Interviewer: The target is a single-stranded DNA-binding protein from an uncultured Fusobacterium species.

Target sequence: MNKTIFTGRLVKDVEFKDGEKKYARFTIAVNEKVGDKTNVYYANHIAFGPLAELVSKYLKKGSKVLVEGKFTQNQDKDKRDQISFVAEKVEFLDPKDKTQENGEFPF

Starting nanobody, numbered sequentially along the chain: QVQLVESGGGLVQAGGSLRLSCAASGITFSKNNMGWYRQAPGKERELVAGISSKGLMTYYADSVKGRFTISRDNAKNTVYLQMNSLKPEDTAVYYCAAIPLSDRRVRYWGQGTQVTVSS

A model of the two together, with the target as the first chain:
Amino acid sequence: MNKTIFTGRLVKDVEFKDGEKKYARFTIAVNEKVGDKTNVYYANHIAFGPLAELVSKYLKKGSKVLVEGKFTQNQDKDKRDQISFVAEKVEFLDPKDKTQENGEFPF
Amino acid sequence: QVQLVESGGGLVQAGGSLRLSCAASGITFSKNNMGWYRQAPGKERELVAGISSKGLMTYYADSVKGRFTISRDNAKNTVYLQMNSLKPEDTAVYYCAAIPLSDRRVRYWGQGTQVTVSS
């Protein structure tokens, strides 16, 4: 099993590439309370195909989401391991007044 | 002619579960986002849960997060709402809704199914 589930807010707008291969990159800030401290971890995600289109259209800096995905790891040109997550499903977590303005469906 | 037909409503005790189904006909189901709305007496209709046309993006109202799960089966032209840990405040008529990808507004409504949660 290779499954990840994170909640967090986008740290910047989605980077979208609409070429022969559609993909999107986005990073969420994941907060974790440990005792009296809150640690923040940055989870780098890539989405492909239809999900890439959805996240690029409907998510922006500050959007709160739950992302289901999988762990991946590649080496960069300096032979350092780069950890990223492939997004598979996304849930909006923003309050309904932010997602249903003027009676619109969230997506 | 478009039809959305809900089923699975009824009377259930608090803490119980129900699964709503909505069978769609007369639309290209895979080109519609789907939603479940509800309306309690004296209240406005509110969005409970939404799901994108391929099931890759979802939304839940705060009042149902962690208890309700929306899903869809495009081969059966059907959208579902699994409702767990039901509370009396979930009592309402539940409506299936279809949202064409271009509009972000409900184009088609079902007739609704009553859900009643007793304490």

Every structure and binding outcome here is predicted, and none is measured.

Does K54Y give this binder better affinity than the starting design has?

Designer: No, poorer predicted affinity. The binder's Lys54, in CDR2, rests against Pro50 in a target helix. With tyrosine there is no reliable placement of the nanobody, so perhaps this spot suits a flexible, charged chain better than a ring.

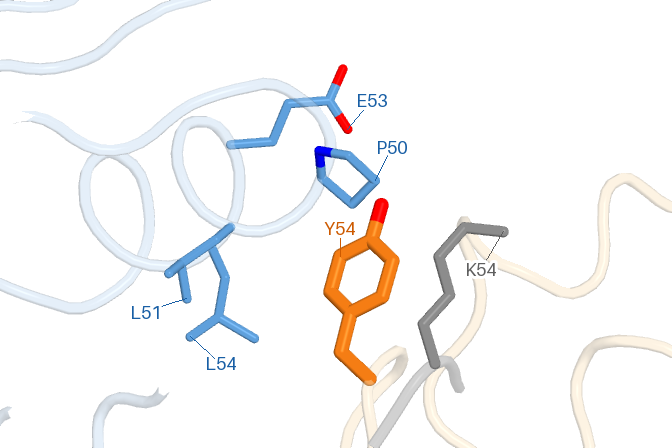
K54Y is shown near target Pro50, Leu51, Glu53 and Leu54, with the old side chain gray, the new one orange and target residues blue. Only one of the repeated predictions is pictured each time, with dashes for its possible hydrogen bonds; the text goes by what most predictions agree on, which may be fewer bonds.

Interviewer: Does G35F help or hurt?

Designer: It hurts predicted binding badly. The binder's Gly35, in CDR1, only grazes target Phe105, and the variant has no convincing binding mode. Glycine has no side chain, and there may simply be no room for a phenyl ring.

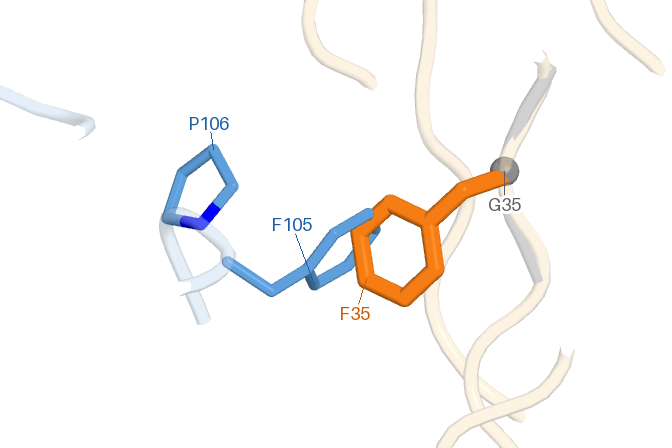
G35F is overlaid on the earlier pose beside target Phe105 and Pro106.

Interviewer: Is binding increased, decreased or unchanged by S52K?

Designer: Greatly decreased, in the prediction. The binder's small Ser52, in CDR2, lies against Phe107, the target's last residue. Lysine leaves the complex uncertain, possibly because a long, positive chain fits poorly beside that ring.

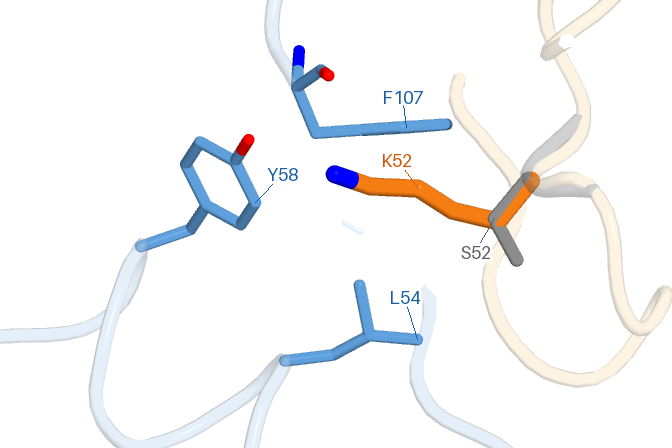
S52K is overlaid on the earlier pose near target Leu54, Tyr58 and Phe107.

Interviewer: Does S52G+M57S improve on the running best's affinity?

Designer: No, predicted affinity is far poorer. In CDR2, Ser52 meets target Phe107, while Met57 reaches target Leu54, Val55, Val90 and Phe107. Trimming both gives no dependable pose. Lost hydrophobic packing is a plausible cause, though the blame cannot be divided between the swaps.

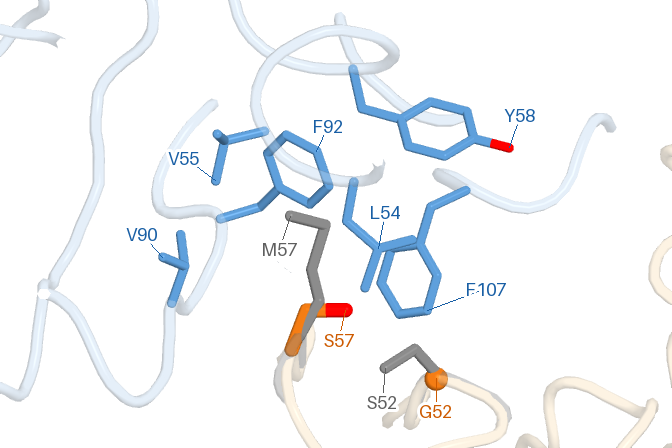
S52G+M57S is overlaid on the earlier pose among target Leu54, Val55, Tyr58, Val90, Phe92 and Phe107.

Interviewer: Does K54L help or hurt?

Designer: It hurts modelled binding. Leucine might seem a good partner for target Pro50, which the binder's Lys54 touches, but the variant cannot be placed with confidence. As with tyrosine, a more hydrophobic residue apparently fails to replace lysine.

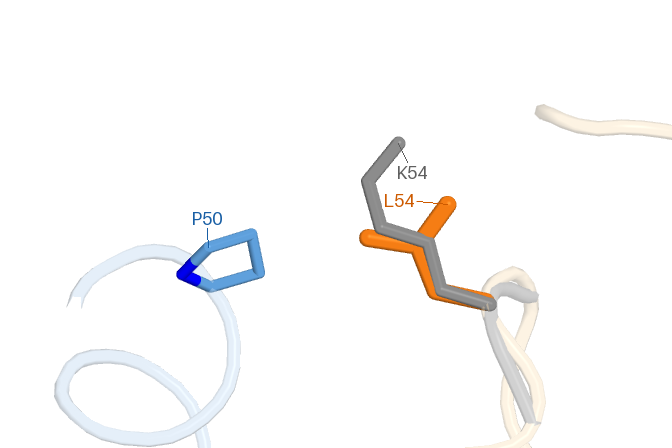
K54L is overlaid on the earlier pose next to target Pro50.

Interviewer: How would you classify the effect of S52Y?

Designer: Predicted binding is decreased. Replacing the binder's Ser52 offers target Phe107 an aromatic partner, yet no trustworthy arrangement emerges. Tyrosine and lysine are both much larger than serine, which suggests limited space.

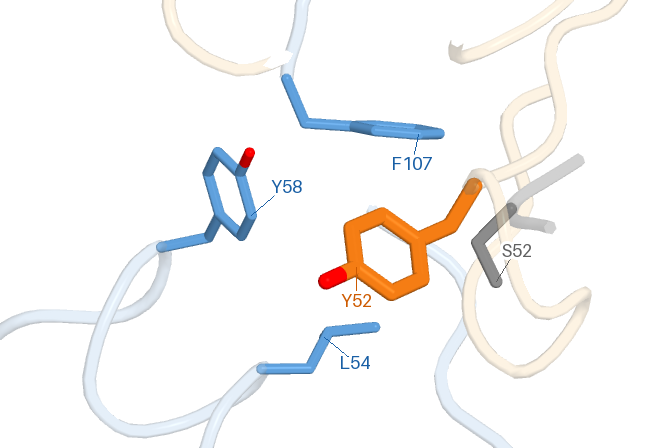
S52Y is shown with target Leu54, Tyr58 and Phe107.

Interviewer: Does M57I give better affinity?

Designer: No, poorer computed affinity, so the starting design is still the running best. The binder's Met57 fits among target Leu54, Val55, Val90 and Phe107, whereas isoleucine leaves the pose in doubt. It is also hydrophobic, but shorter and branched near the backbone, so shape probably matters.

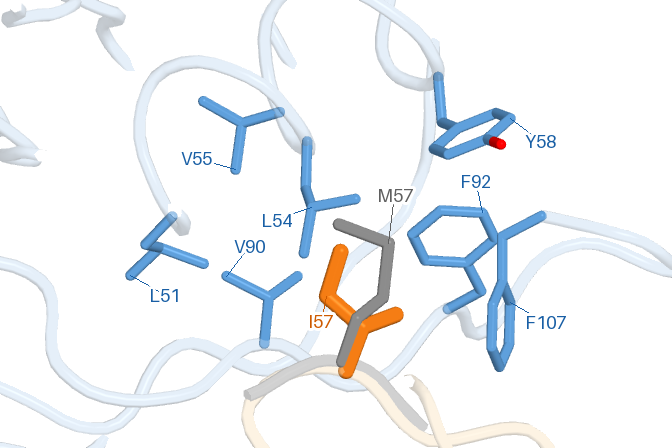
M57I is shown among target Leu51, Leu54, Val55, Tyr58, Val90, Phe92 and Phe107.

Interviewer: Does T58S+V106T help or hurt?

Designer: It helps predicted binding, and both swaps enter the running best. In CDR2, Ser58 keeps threonine's backbone hydrogen bonds to the target strand at Val90 and Phe92. Binder position 106, in CDR3, has no lasting target contact before or after.

Elsewhere, binder Leu47 leaves target Pro106, and binder Tyr59 loses its hydrogen bond to target Gln100. The binder's Arg104 loses its backbone pairing with target Phe105 and comes near the target's similarly charged Lys57. These contacts don't explain the gain, and neither swap can be credited alone.

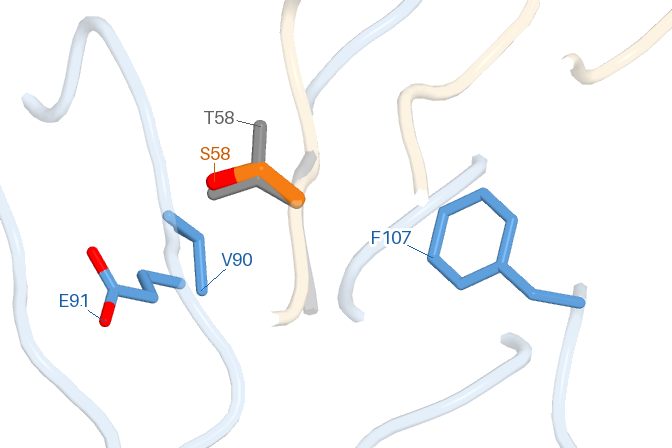
T58S is shown with target Val90, Glu91 and Phe107.

Interviewer: Does Y59E increase binding, decrease it or leave it unchanged?

Designer: It sharply decreases predicted binding. In the running best, CDR2's Tyr59 lies against target Phe92, Lys96, Phe105 and Phe107. Glutamate yields no credible pose, probably because it trades a broad ring for a charge in largely aromatic surroundings.

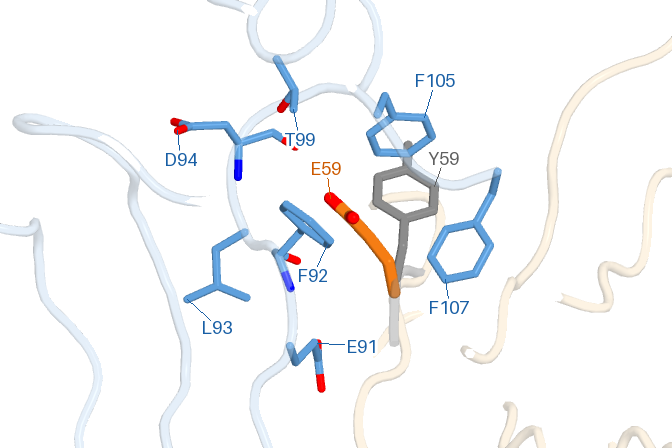
Y59E is overlaid on the earlier pose near target residues including Phe92, Asp94, Phe105 and Phe107.

Interviewer: Does S52D give better affinity than the running best has?

Designer: Yes, better predicted affinity, and it is carried forward. In this background the binder's Ser52 only brushes target Leu54 and Phe107, while Asp52 settles against both. A modest increase in size may fill space that lysine and tyrosine overfill. No salt bridge appears, so the role of the charge is unclear.

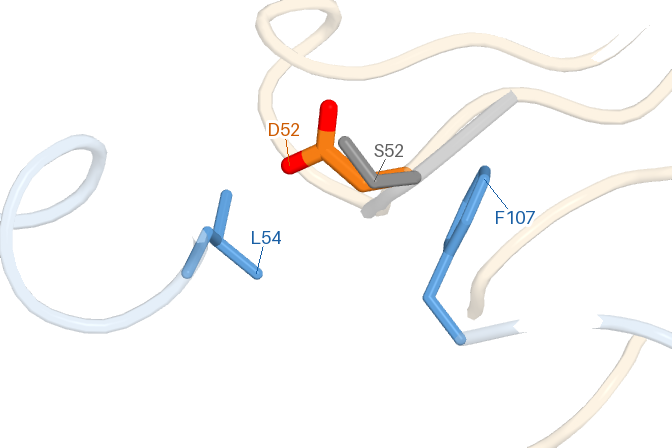
S52D is shown beside target Leu54 and Phe107.

Interviewer: Does M57I+S58H help or hurt?

Designer: It hurts severely in the prediction. Binder Met57 now contacts target Leu54, Val55, Tyr58, Val90, Phe92 and Phe107, and binder Ser58 pairs with the target strand. The double swap has no reliable pose. Isoleucine is unfavorable alone in the starting design, and histidine may crowd the strand, but its share is not isolated.

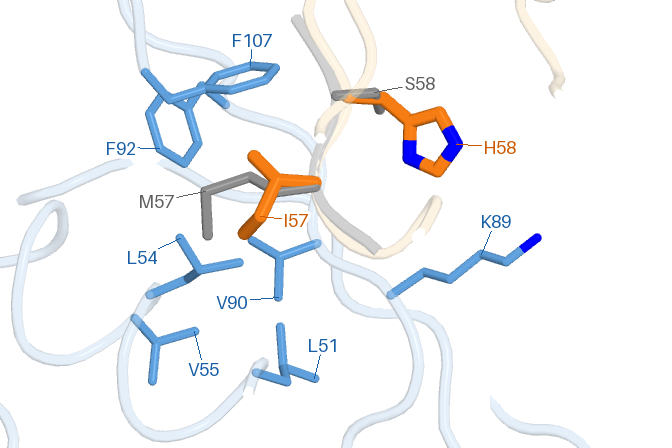
M57I+S58H is shown with target residues including Leu54, Val55, Lys89, Val90 and Phe92.

Interviewer: How do you classify I99Q?

Designer: Computed binding is decreased. The binder's Ile99, in CDR3, presses against target Phe105, while glutamine hardly meets it. A polar amide is probably a poorer partner for that ring than a hydrocarbon side chain.

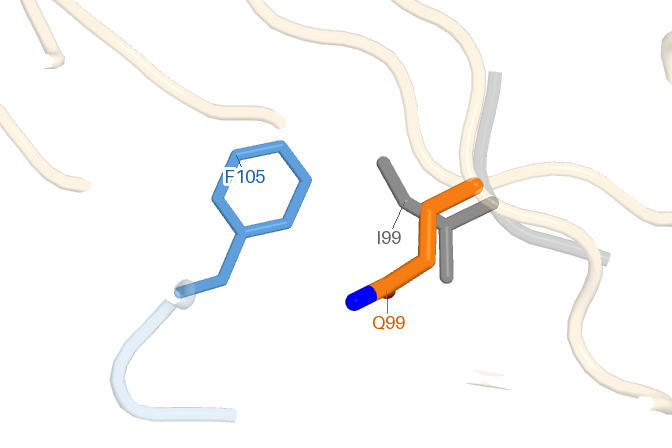
I99Q is shown next to target Phe105.

Interviewer: Is affinity better with M57L?

Designer: No, it is predicted to be poorer. Binder Leu57 keeps methionine's contacts with target Tyr58, Val90, Phe92 and Phe107, but loses Leu54 and Val55 on the target helix. Together with isoleucine, this suggests that spanning helix and strand takes methionine's long, unbranched chain.

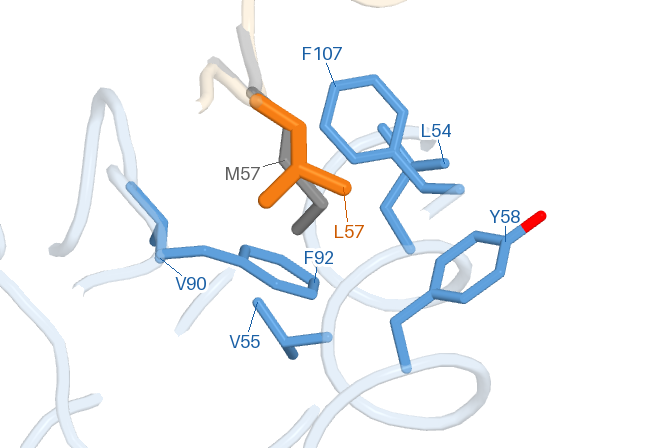
M57L is shown among target Leu54, Val55, Tyr58, Val90, Phe92 and Phe107.

Interviewer: Does Y59Q help or hurt?

Designer: It hurts predicted binding a great deal. Binder Tyr59 currently touches target Phe92 and Pro106, and glutamine touches target Phe92, Phe105 and Phe107. The binder's Leu47 gains target Lys96 and Phe107, and its Met57 trades target Val55 for Leu59. Meanwhile its Asn33 loses target Phe105, and its Asp52 loses target Phe107. That mixed picture hardly explains so large a drop, but since glutamate also fares badly, the ring itself seems important.

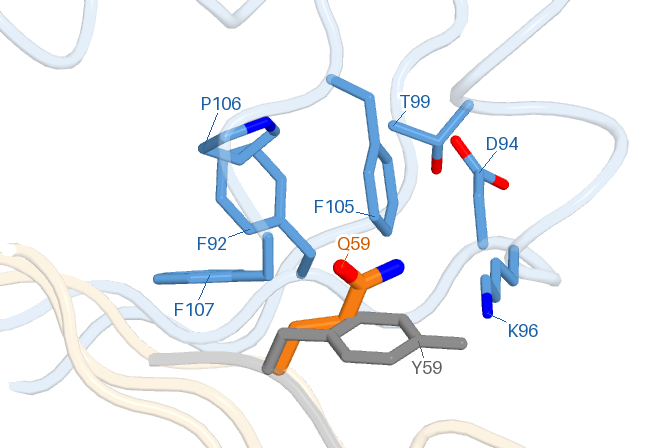
Y59Q is shown with target residues including Phe92, Lys96, Phe105, Pro106 and Phe107.

Interviewer: Is binding increased, decreased or unchanged with G55Q+I99V?

Designer: Decreased, as modelled. Position 55 in CDR2 only skims target Lys89 as either glycine or glutamine, and CDR3's Val99 still meets target Phe105. Binder Met57 loses target Val55, which may contribute, but the local contacts give no clear reason and neither swap is isolated.

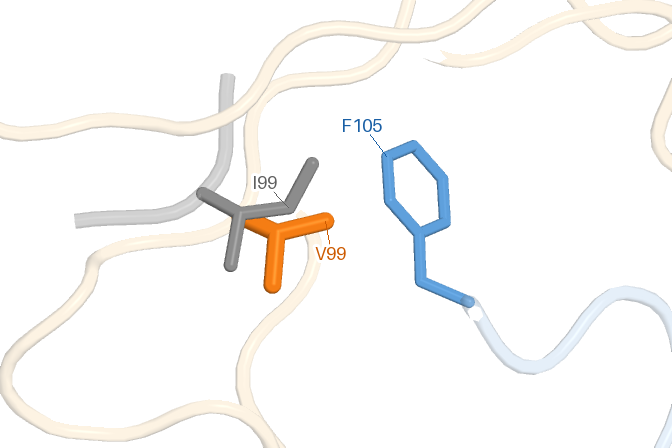
I99V is shown beside target Phe105.

Interviewer: Does G50V+I51W give better affinity?

Designer: No, far poorer predicted affinity. Both original CDR2 residues lightly touch target Phe105 and Phe107. Binder Val50 now sits against both rings and binder Trp51 reaches target Lys89, while binder Asn33 loses target Phe105. The added bulk may strain the nanobody or displace the target's tail, so new contacts need not mean a better design.

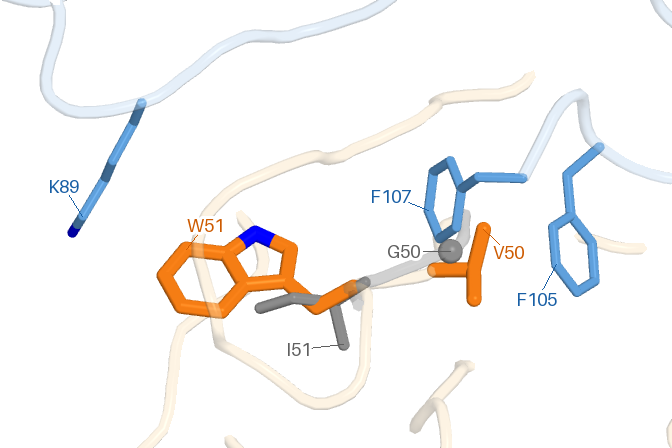
G50V+I51W is shown with target Lys89, Phe105 and Phe107.

Interviewer: Does L56D help or hurt?

Designer: It hurts computed binding heavily. Leu56, in CDR2, nestles against target Pro50, Leu51 and Leu54, and its backbone hydrogen-bonds to that of target Val90. Aspartate leaves no convincing complex, probably because burying a charge against this nonpolar patch is costly.

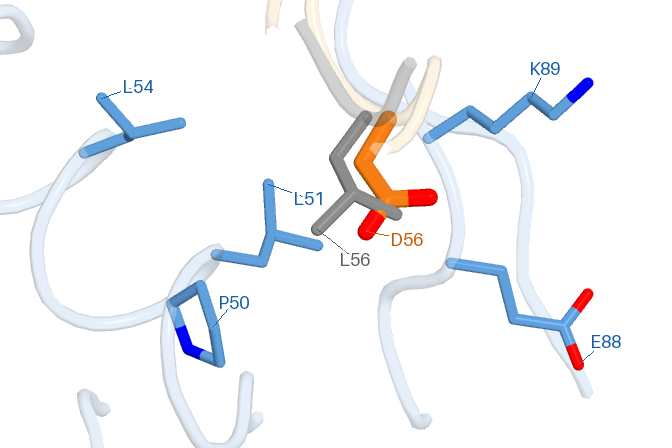
L56D is shown near target Pro50, Leu51, Leu54, Glu88 and Lys89.

Interviewer: How would you classify R104M?

Designer: Predicted binding is increased, and the swap joins the running best. CDR3's Arg104 hydrogen-bonds to target Tyr58, whereas Met104 lies against target Pro106, and the pose shifts. Binder Asn33 and Tyr59 gain hydrogen bonds to the backbones of target Pro106 and Lys96, respectively, and binder Leu47 meets target Phe107. In exchange, binder Asn33 leaves target Phe105, and binder Asp52 and Met57 leave target Phe107.

Methionine may suit proline's nonpolar ring, and it removes a positive charge earlier found near target Lys57. With so much moving, the cause remains uncertain.

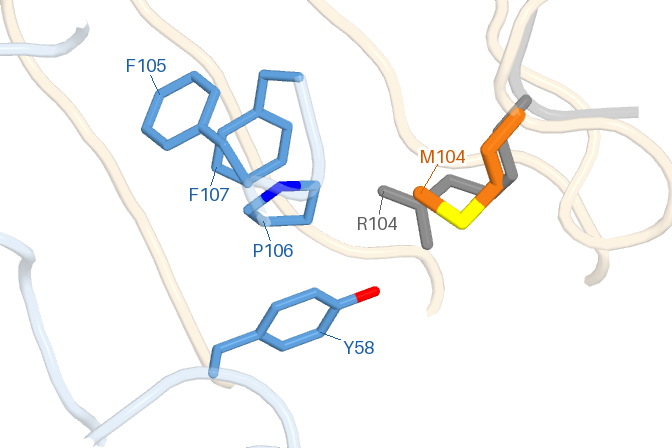
R104M is shown with target Tyr58, Phe105, Pro106 and Phe107.

Interviewer: Does N33D improve on the running best's affinity?

Designer: No, expected affinity is poorer. CDR1's Asn33 touches target Phe107 and hydrogen-bonds to the backbone of target Pro106. Aspartate keeps the ring contact but loses the bond, plausibly because its side chain cannot donate a hydrogen to a carbonyl. Binder Met57 also loses target Val55.

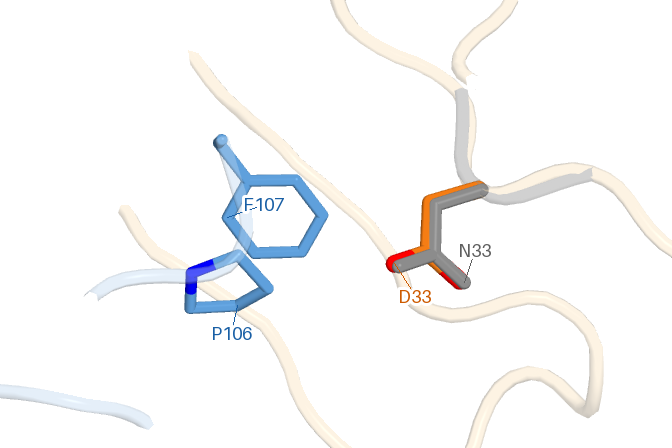
N33D is shown beside target Pro106 and Phe107.

Interviewer: Which design is best overall?

Designer: The one carrying S52D+T58S+R104M+V106T. It is predicted to bind far better than the start, and its interface is modelled with confidence.

Final sequence: QVQLVESGGGLVQAGGSLRLSCAASGITFSKNNMGWYRQAPGKERELVAGIDSKGLMSYYADSVKGRFTISRDNAKNTVYLQMNSLKPEDTAVYYCAAIPLSDMRTRYWGQGTQVTVSS

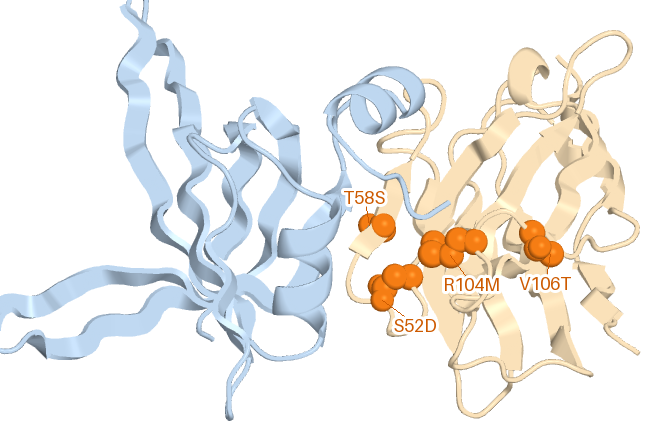
The whole final complex is shown with the target pale blue, the binder pale orange and side chains that differ from the start as orange spheres.

Interviewer: What does this target want from a binder?

Designer: The predictions favor a CDR2 that pairs with the target strand at Val90 and Phe92, through the backbones of binder Leu56 and Ser58, while covering the neighboring helix. That calls for nonpolar leucine at binder position 56, long, flexible methionine at 57, and aromatic tyrosine at 59, which faces target Phe92, Phe105 and Phe107. Nearby, they favor compact aspartate at binder position 52 and lysine at 54.

Along the target's tail, they prefer a hydrogen-bond donor at binder position 33 and hydrophobic side chains at 99 and 104, supported by framework Leu47. They disfavor bulk at binder positions 35 and 52, enlarging 50 and 51 together, negative charge at 33, 56 or 59, branched replacements for Met57, and losing the ring of Tyr59.